The surface covered by this nanobody lay on a nucleic acid/nucleotide deaminase domain-containing protein from Providencia, where a loop with exposed hydrophobic side chains adjoined helices bearing both charged and nonpolar residues. All structures and binding effects described here were predicted by a model and do not represent experimental results.

Target sequence: MPYGEGLSQSVIDQRILDGNFNAKGTNYATINYTKDGKNYIDVVRNDLGFLHSEEKLIAKYANKPGITINEIFSERHPCNSCNSLVNKYSPKNTYSFNYNSSGRKDLQHRLNNIKKTC

Starting nanobody: QVQLQESGGGLVQAGGSLRLSCTTSGFIDDSYAMSWFRQAPGEEREFVGAIAVLSGRTDYADSVKGRFTISRDNAKNTFYLQMNSLKTEDTAVYYCAARDVLKSDRREDADYWGQGTQVTVSS

Backbone model:
Amino acid sequence: MPYGEGLSQSVIDQRILDGNFNAKGTNYATINYTKDGKNYIDVVRNDLGFLHSEEKLIAKYANKPGITINEIFSERHPCNSCNSLVNKYSPKNTYSFNYNSSGRKDLQHRLNNIKKTC
Amino acid sequence: QVQLQESGGGLVQAGGSLRLSCTTSGFIDDSYAMSWFRQAPGEEREFVGAIAVLSGRTDYADSVKGRFTISRDNAKNTFYLQMNSLKTEDTAVYYCAARDVLKSDRREDADYWGQGTQVTVSS
């Protein structure tokens, strides 16, 4: 998914609000879900904690009464265990950058450009 | 309300192996991490390792990395600490702990604690 399209725009908006334009050590993810017939979006990031951003979203929304998960977006492709997890609970899973040093550099380049327009 | 019970502690020679078990009573939500801590006499309790209930991902203290492994029995409310290549420095009371990661994602934090089991490594 091109960065800035679909759910990835919600990540860009949240990075601007957080003032966080560093790709190293942080990854953002967003979920689209339906609750009581209405659509919602929530954005999370990994902190200095144990869980990845994808794990936080699944822990928060999976198997919850009245909630249907529609899509999960991650900035970088989830690691192997997180990829299995999101595929289990979400019917649509998207990302913009590879989970490697090249993908991190590409994300950093995009964030630098976004910061210039703030 | 969650109760945790450790078992499998004992005396073992250096270089040996031991497996600790942690049995949970009550419900452990997918938002939990199960952790192992240890405390030697006169020292602070130290983090050993953790497993995320939801994903099965693990994290370990540098001092035990490569020697200790945390696993889960999918059919049971039981988590294990497999300790290999034991050293006298591993002598401690070992505690099982549970932490709601949506409340705190710090590996040093815990909401529930077991009673502890003694591990003694002789030279």

Residues were numbered sequentially along each chain, rather than by an antibody scheme. Mutations were made only in the binder, and each mutant was built from, and compared with, the best design so far.

Ala33Val/Ala52Leu enlarged two alanines, in CDR1 and CDR2, that rested against target Phe50. With these swapped in, the nanobody became a stronger predicted binder, and both were kept. Each still touched Phe50, and Leu52 also reached target Glu55, although binder Ser55 lost its hydrogen bond to that residue. The larger side chains probably filled the interface more completely.

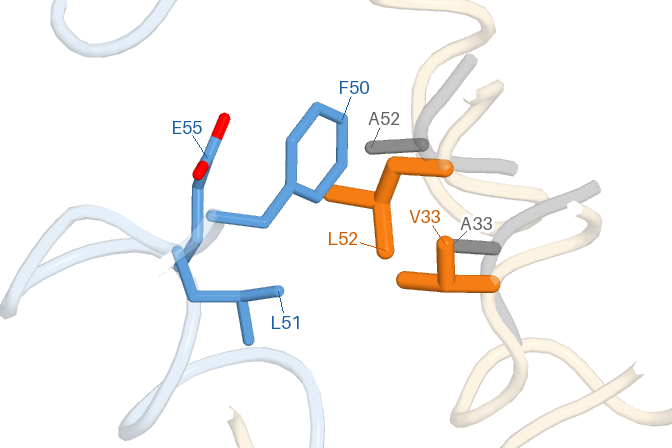
Ala33Val/Ala52Leu with target Phe50, Leu51 and Glu55, showing old side chains in gray, new ones in orange and target residues in blue. In every panel, a dashed line is a polar contact in that particular model; the discussion ignores those that don't recur across predictions.

Val33Phe/Val101Leu altered valines in CDR1 and CDR3 that contacted target Phe50 and Leu51, respectively. The model estimated that the pair diminished binding. Both contacts persisted, but binder Ala50 and Asp105 no longer packed against Phe50, suggesting that the added bulk disturbed the surrounding fit.

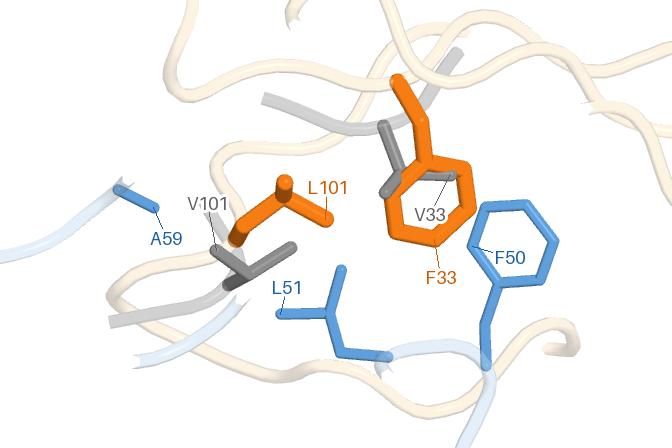
Val33Phe/Val101Leu with target Phe50, Leu51 and Ala59.

Arg57Trp replaced a CDR2 arginine that formed a salt bridge with target Glu55, hydrogen-bonded to the Phe50 backbone and lay against Phe50 and His52. Adding it was expected to make binding much weaker. No reliable complex was obtained, plausibly because a neutral indole could not reproduce arginine's polar interactions.

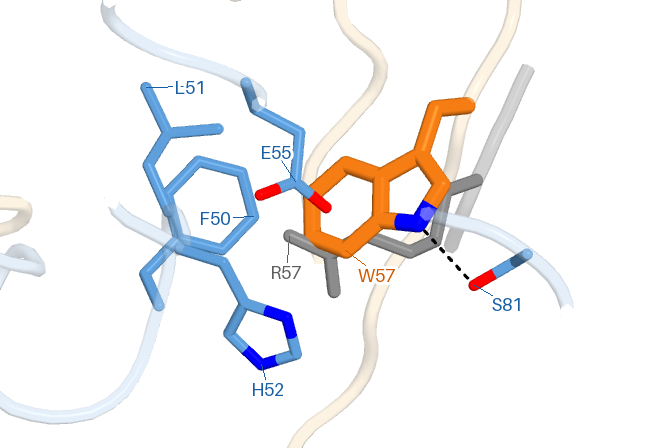
Arg57Trp with target Phe50, His52 and Glu55.

Asp30Asn/Val33Trp changed two CDR1 residues, one grazing target Asn63 and the other touching target Phe50. As a variant of the best design so far, it was a far weaker predicted binder. The model could not place it with confidence. Crowding by tryptophan was a likely cause, although the mutations were not separated.

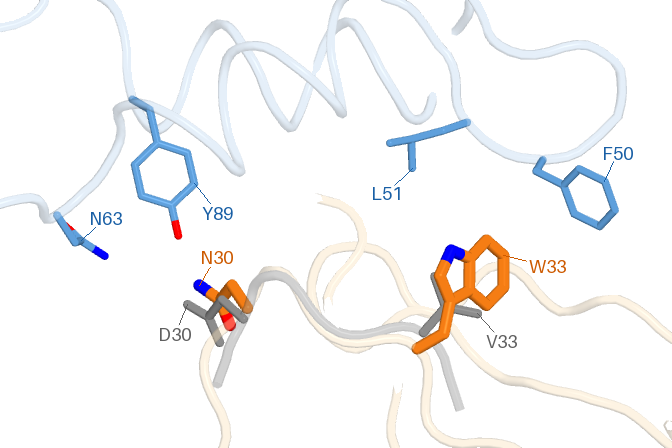
Asp30Asn/Val33Trp with target Phe50, Leu51, Asn63 and Tyr89.

Arg99Pro replaced a CDR3 arginine in marginal contact with target Phe50. The swap left the nanobody a much weaker binder in the model. Pro99 made no stable contact, while binder Asp105 lost its hold on target Gly49 and Phe50 and paired with target Lys56, close to the like-charged Asp47. Proline may have distorted CDR3.

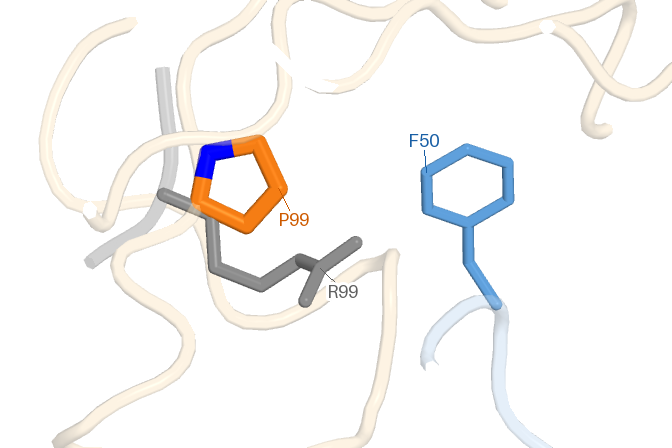
Arg99Pro with target Phe50.

Arg57Tyr put a phenol in place of the arginine linking target Glu55 and the Phe50 backbone. The model estimated that it sharply reduced binding. As with tryptophan, no dependable pose emerged, consistent with a need for positive charge and suitably placed hydrogen-bond donors.

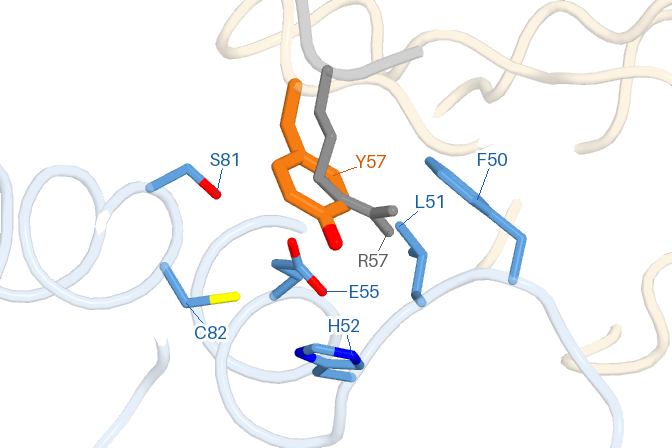
Arg57Tyr with target Phe50, His52 and Glu55.

Leu54Gly removed a CDR2 side chain seated among Ile58, Ala59, Leu85 and Tyr89 of the target helices. Its introduction was predicted to make binding far weaker. The binding mode became uncertain, probably because glycine left this hydrophobic patch uncovered and loosened the loop.

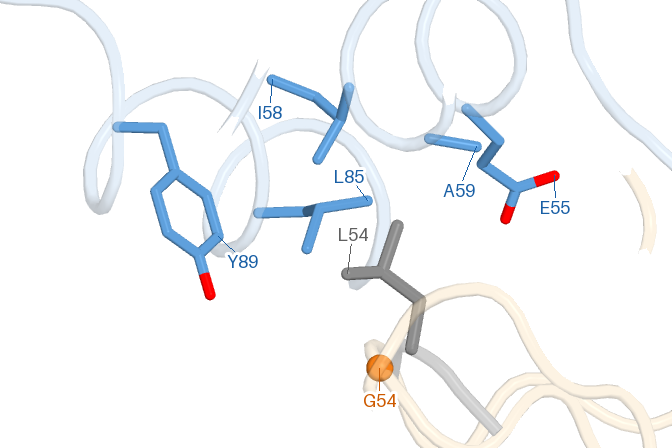
Leu54Gly with target Ile58, Ala59, Leu85 and Tyr89.

Leu52Arg/Leu54Ile changed both the leucine against target Phe50 and Glu55 and the leucine on the helical patch. This variant was computed to be a much weaker binder and could not be positioned reliably. Burying a charge at 52 or branching the side chain nearer the backbone at 54 could each have been responsible.

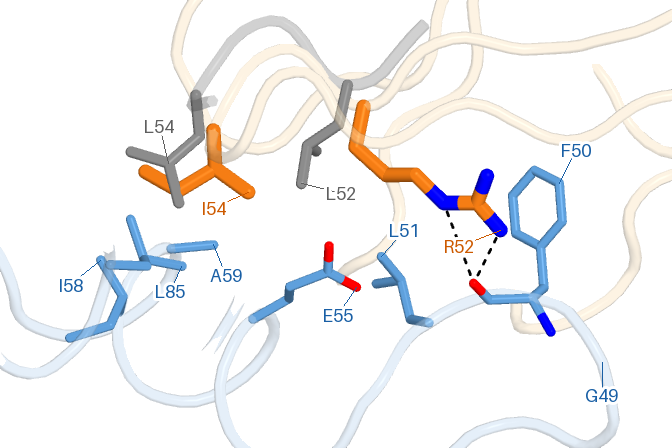
Leu52Arg/Leu54Ile with target Phe50, Glu55, Ile58 and Leu85.

Ile51Trp enlarged a CDR2 residue that only brushed target Phe50. With tryptophan swapped in, predicted binding stayed about level with the best design so far, and the mutation was not kept. Trp51 had no persistent target contact, suggesting that it lay outside the interface.

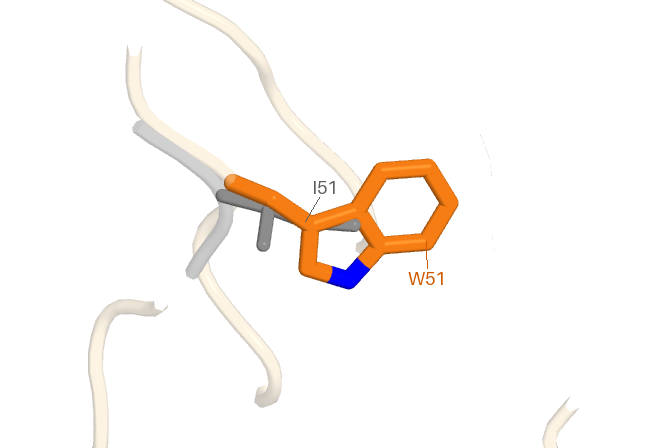
Ile51Trp, with no target residue near enough to be drawn.

Asp105Leu replaced a CDR3 aspartate that lay along target Gly49, Phe50 and Leu51 and hydrogen-bonded to the backbone of the latter two. The model estimated that it boosted binding, and it was carried forward. Leu105 instead packed against target Arg45 and formed a main-chain hydrogen bond with target Leu48. Binder Arg99 gained a salt bridge to target Asp47, and binder Val33 and Leu52 reached target Leu51, with Leu52 leaving Phe50. Removing a negative charge may have let CDR3 settle beside Asp47.

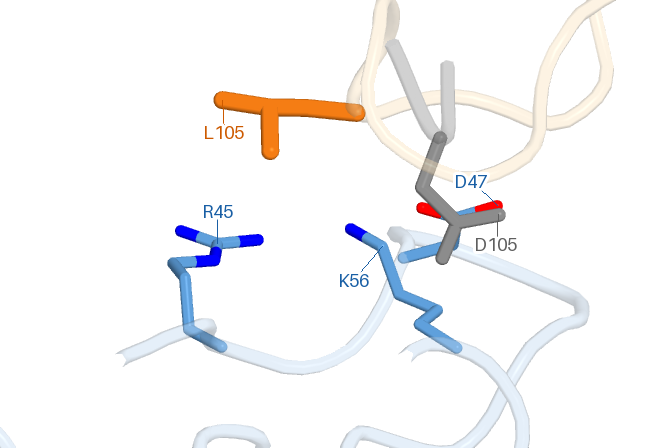
Asp105Leu with target Arg45, Asp47 and Lys56, the previous binder superimposed on the new pose.

Arg99Tyr/Leu102Gly altered the arginine paired with target Asp47 and a CDR3 leucine lying against target Lys56 and Lys60. Adding the pair was expected to weaken binding. Tyr99 only skimmed the target loop, Gly102 made no stable contact, and binder Leu105 lost its main-chain hydrogen bond. Lost charge pairing and lost packing may both have contributed.

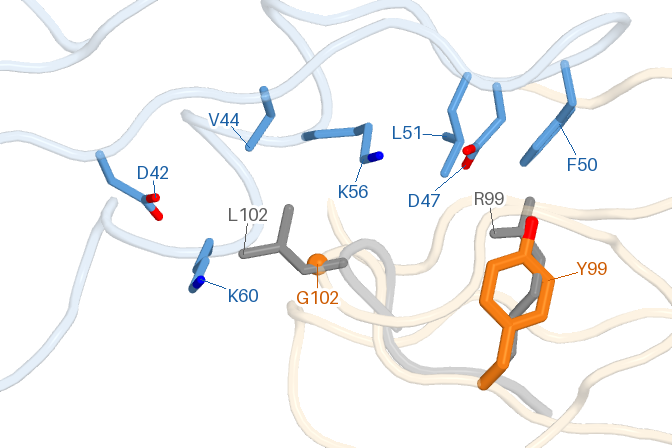
Arg99Tyr/Leu102Gly with target Asp47, Lys56 and Lys60.

Leu52Ala restored the starting residue where leucine now touched target Leu51 and Glu55. Relative to the best design so far, the revertant was a far weaker predicted binder. Ala52 contacted only target Phe50. This single mutation indicated that leucine's longer reach mattered in its own right, at least in this background.

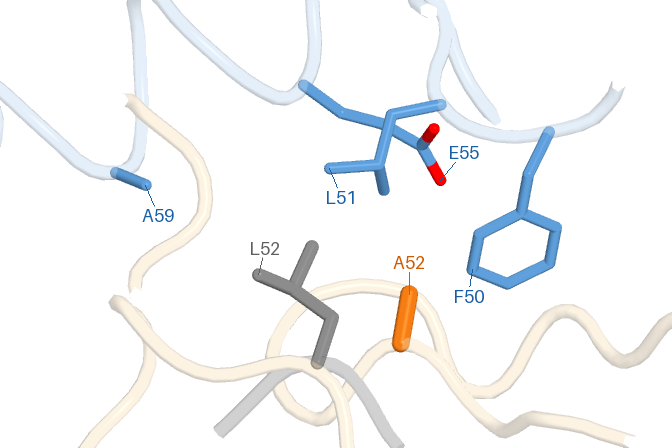
Leu52Ala with target Phe50, Leu51 and Glu55.

Arg99Ile changed only the partner of target Asp47. The swap produced a weaker binder in the model. Ile99 had no lasting contact, and binder Leu105 again lost its hydrogen bond to target Leu48. New contacts with target Lys60, including a salt bridge from binder Asp100, did not compensate. Arginine probably helped to hold CDR3 in position as well as supplying charge.

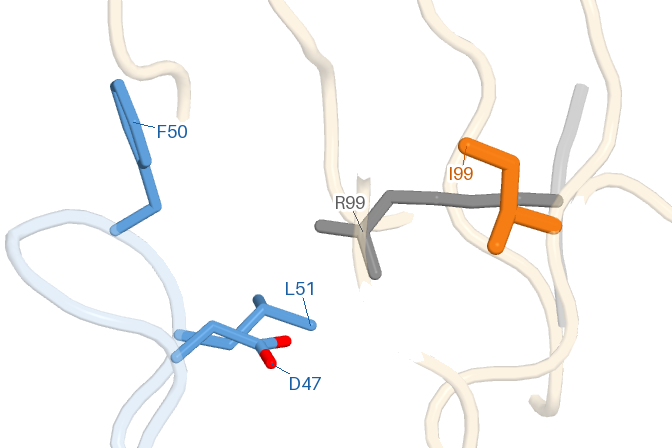
Arg99Ile with target Asp47, Phe50 and Leu51.

Leu102Phe/Leu105Pro replaced one leucine against target Lys56 and Lys60 and another engaging target Arg45 and Leu48. The model estimated that the pair lowered affinity. Phe102 added contacts with target Val44 and Leu57, whereas Pro105 kept the main-chain hydrogen bond but lost Arg45. That loss, proline's rigidity or the ring's bulk may have outweighed the extra packing.

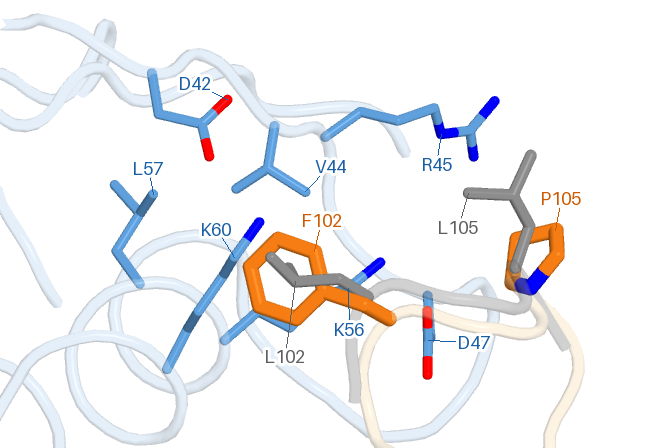
Leu102Phe/Leu105Pro with target Val44, Arg45, Lys56, Leu57 and Lys60.

Asp30Ile/Leu54Tyr changed an aspartate lightly touching target Ala59 and Asn63, together with the leucine on the helical patch. These additions were predicted to make binding much weaker. The nanobody shifted, with Tyr54 hydrogen-bonding to target Glu55 and the Cys82 backbone, and Ile30 meeting target Ser84, Leu85 and Lys88. Position 54 no longer covered target Ile58, Ala59 or Tyr89, and the new contacts were apparently a poor substitute, although neither mutation was tested alone.

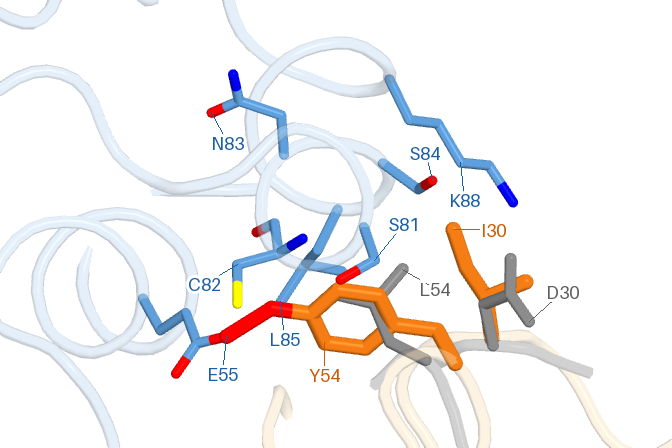
Asp30Ile/Leu54Tyr with target Glu55, Cys82, Leu85 and Lys88, the previous binder superimposed on the new pose.

Ser31Asn/Asp59Glu lengthened a CDR1 residue at the edge of target Ala59, Lys60 and Lys64, and a CDR2 residue against target Phe50. The variant was a weaker predicted binder. Its contacts were essentially unchanged and did not explain the result.

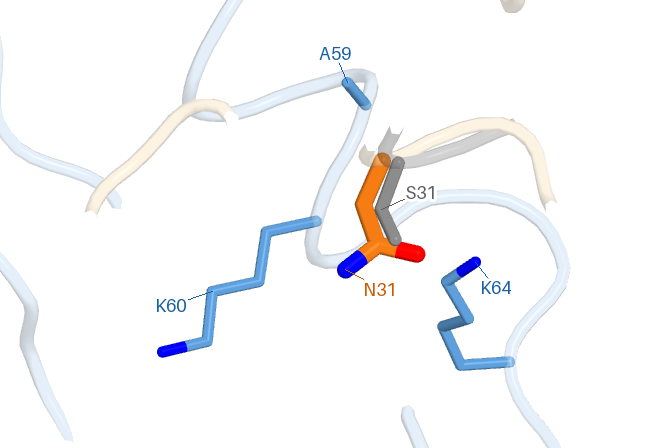
Ser31Asn with target Ala59, Lys60 and Lys64.

Leu102Met placed an unbranched side chain where leucine met target Lys56 and Lys60. With methionine swapped in, the nanobody bound more strongly in the model, and the mutation was retained. Met102 kept both lysine contacts and extended to target Val44. Its length and flexibility probably suited a surface formed partly by the lysines' aliphatic stems.

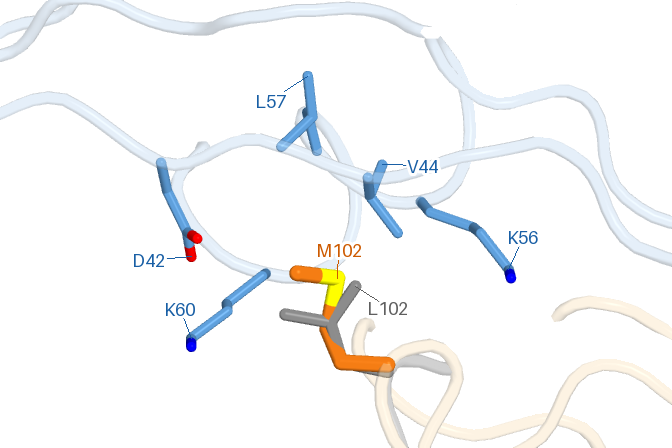
Leu102Met with target Val44, Lys56 and Lys60.

Arg107Ser shortened a CDR3 residue with no consistent target contact. The model estimated that it greatly diminished binding. Ser107 also stayed clear of the target, but binder Val33 lost target Phe50 and Leu51, and binder Val101 traded Leu51 for target Lys60. Arg107 may therefore have supported the loop's conformation indirectly.

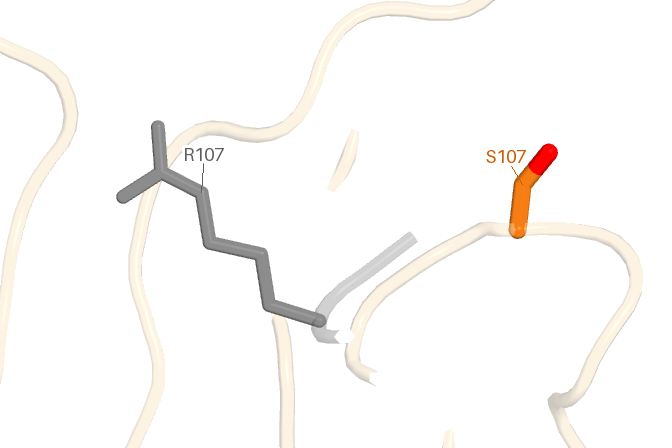
Arg107Ser, with the previous binder superimposed on the new pose and no target residue near enough to be drawn.

The best design overall carried Ala33Val/Ala52Leu/Leu102Met/Asp105Leu. It was predicted to bind far better than the starting nanobody, through a confidently modelled interface.

Final nanobody: QVQLQESGGGLVQAGGSLRLSCTTSGFIDDSYVMSWFRQAPGEEREFVGAILVLSGRTDYADSVKGRFTISRDNAKNTFYLQMNSLKTEDTAVYYCAARDVMKSLRREDADYWGQGTQVTVSS

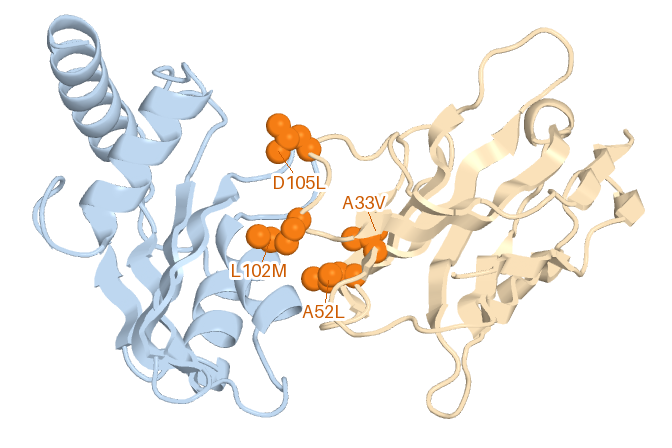
The final complex, with the target in pale blue, the binder in pale orange and side chains differing from the start as orange spheres.

Overall, the predictions favored a binder that surrounded target Phe50 and Leu51 with moderately sized aliphatic side chains, namely Val33, Leu52 and Val101, and placed Leu54 on the target's hydrophobic helical patch. They favored arginine at binder positions 57 and 99, opposite target Glu55 and Asp47, respectively. In CDR3, they preferred flexible methionine at 102, leucine over aspartate at 105, and retention of Arg107 despite its lack of steady contact. They disfavored aromatic residues at 57, truncation at 52 or 54, and proline or isoleucine at 99. Aromatic residues at 33, 54, 99 and 102 also fared poorly, although only in double mutants, and additional contacts alone did not guarantee tighter predicted binding.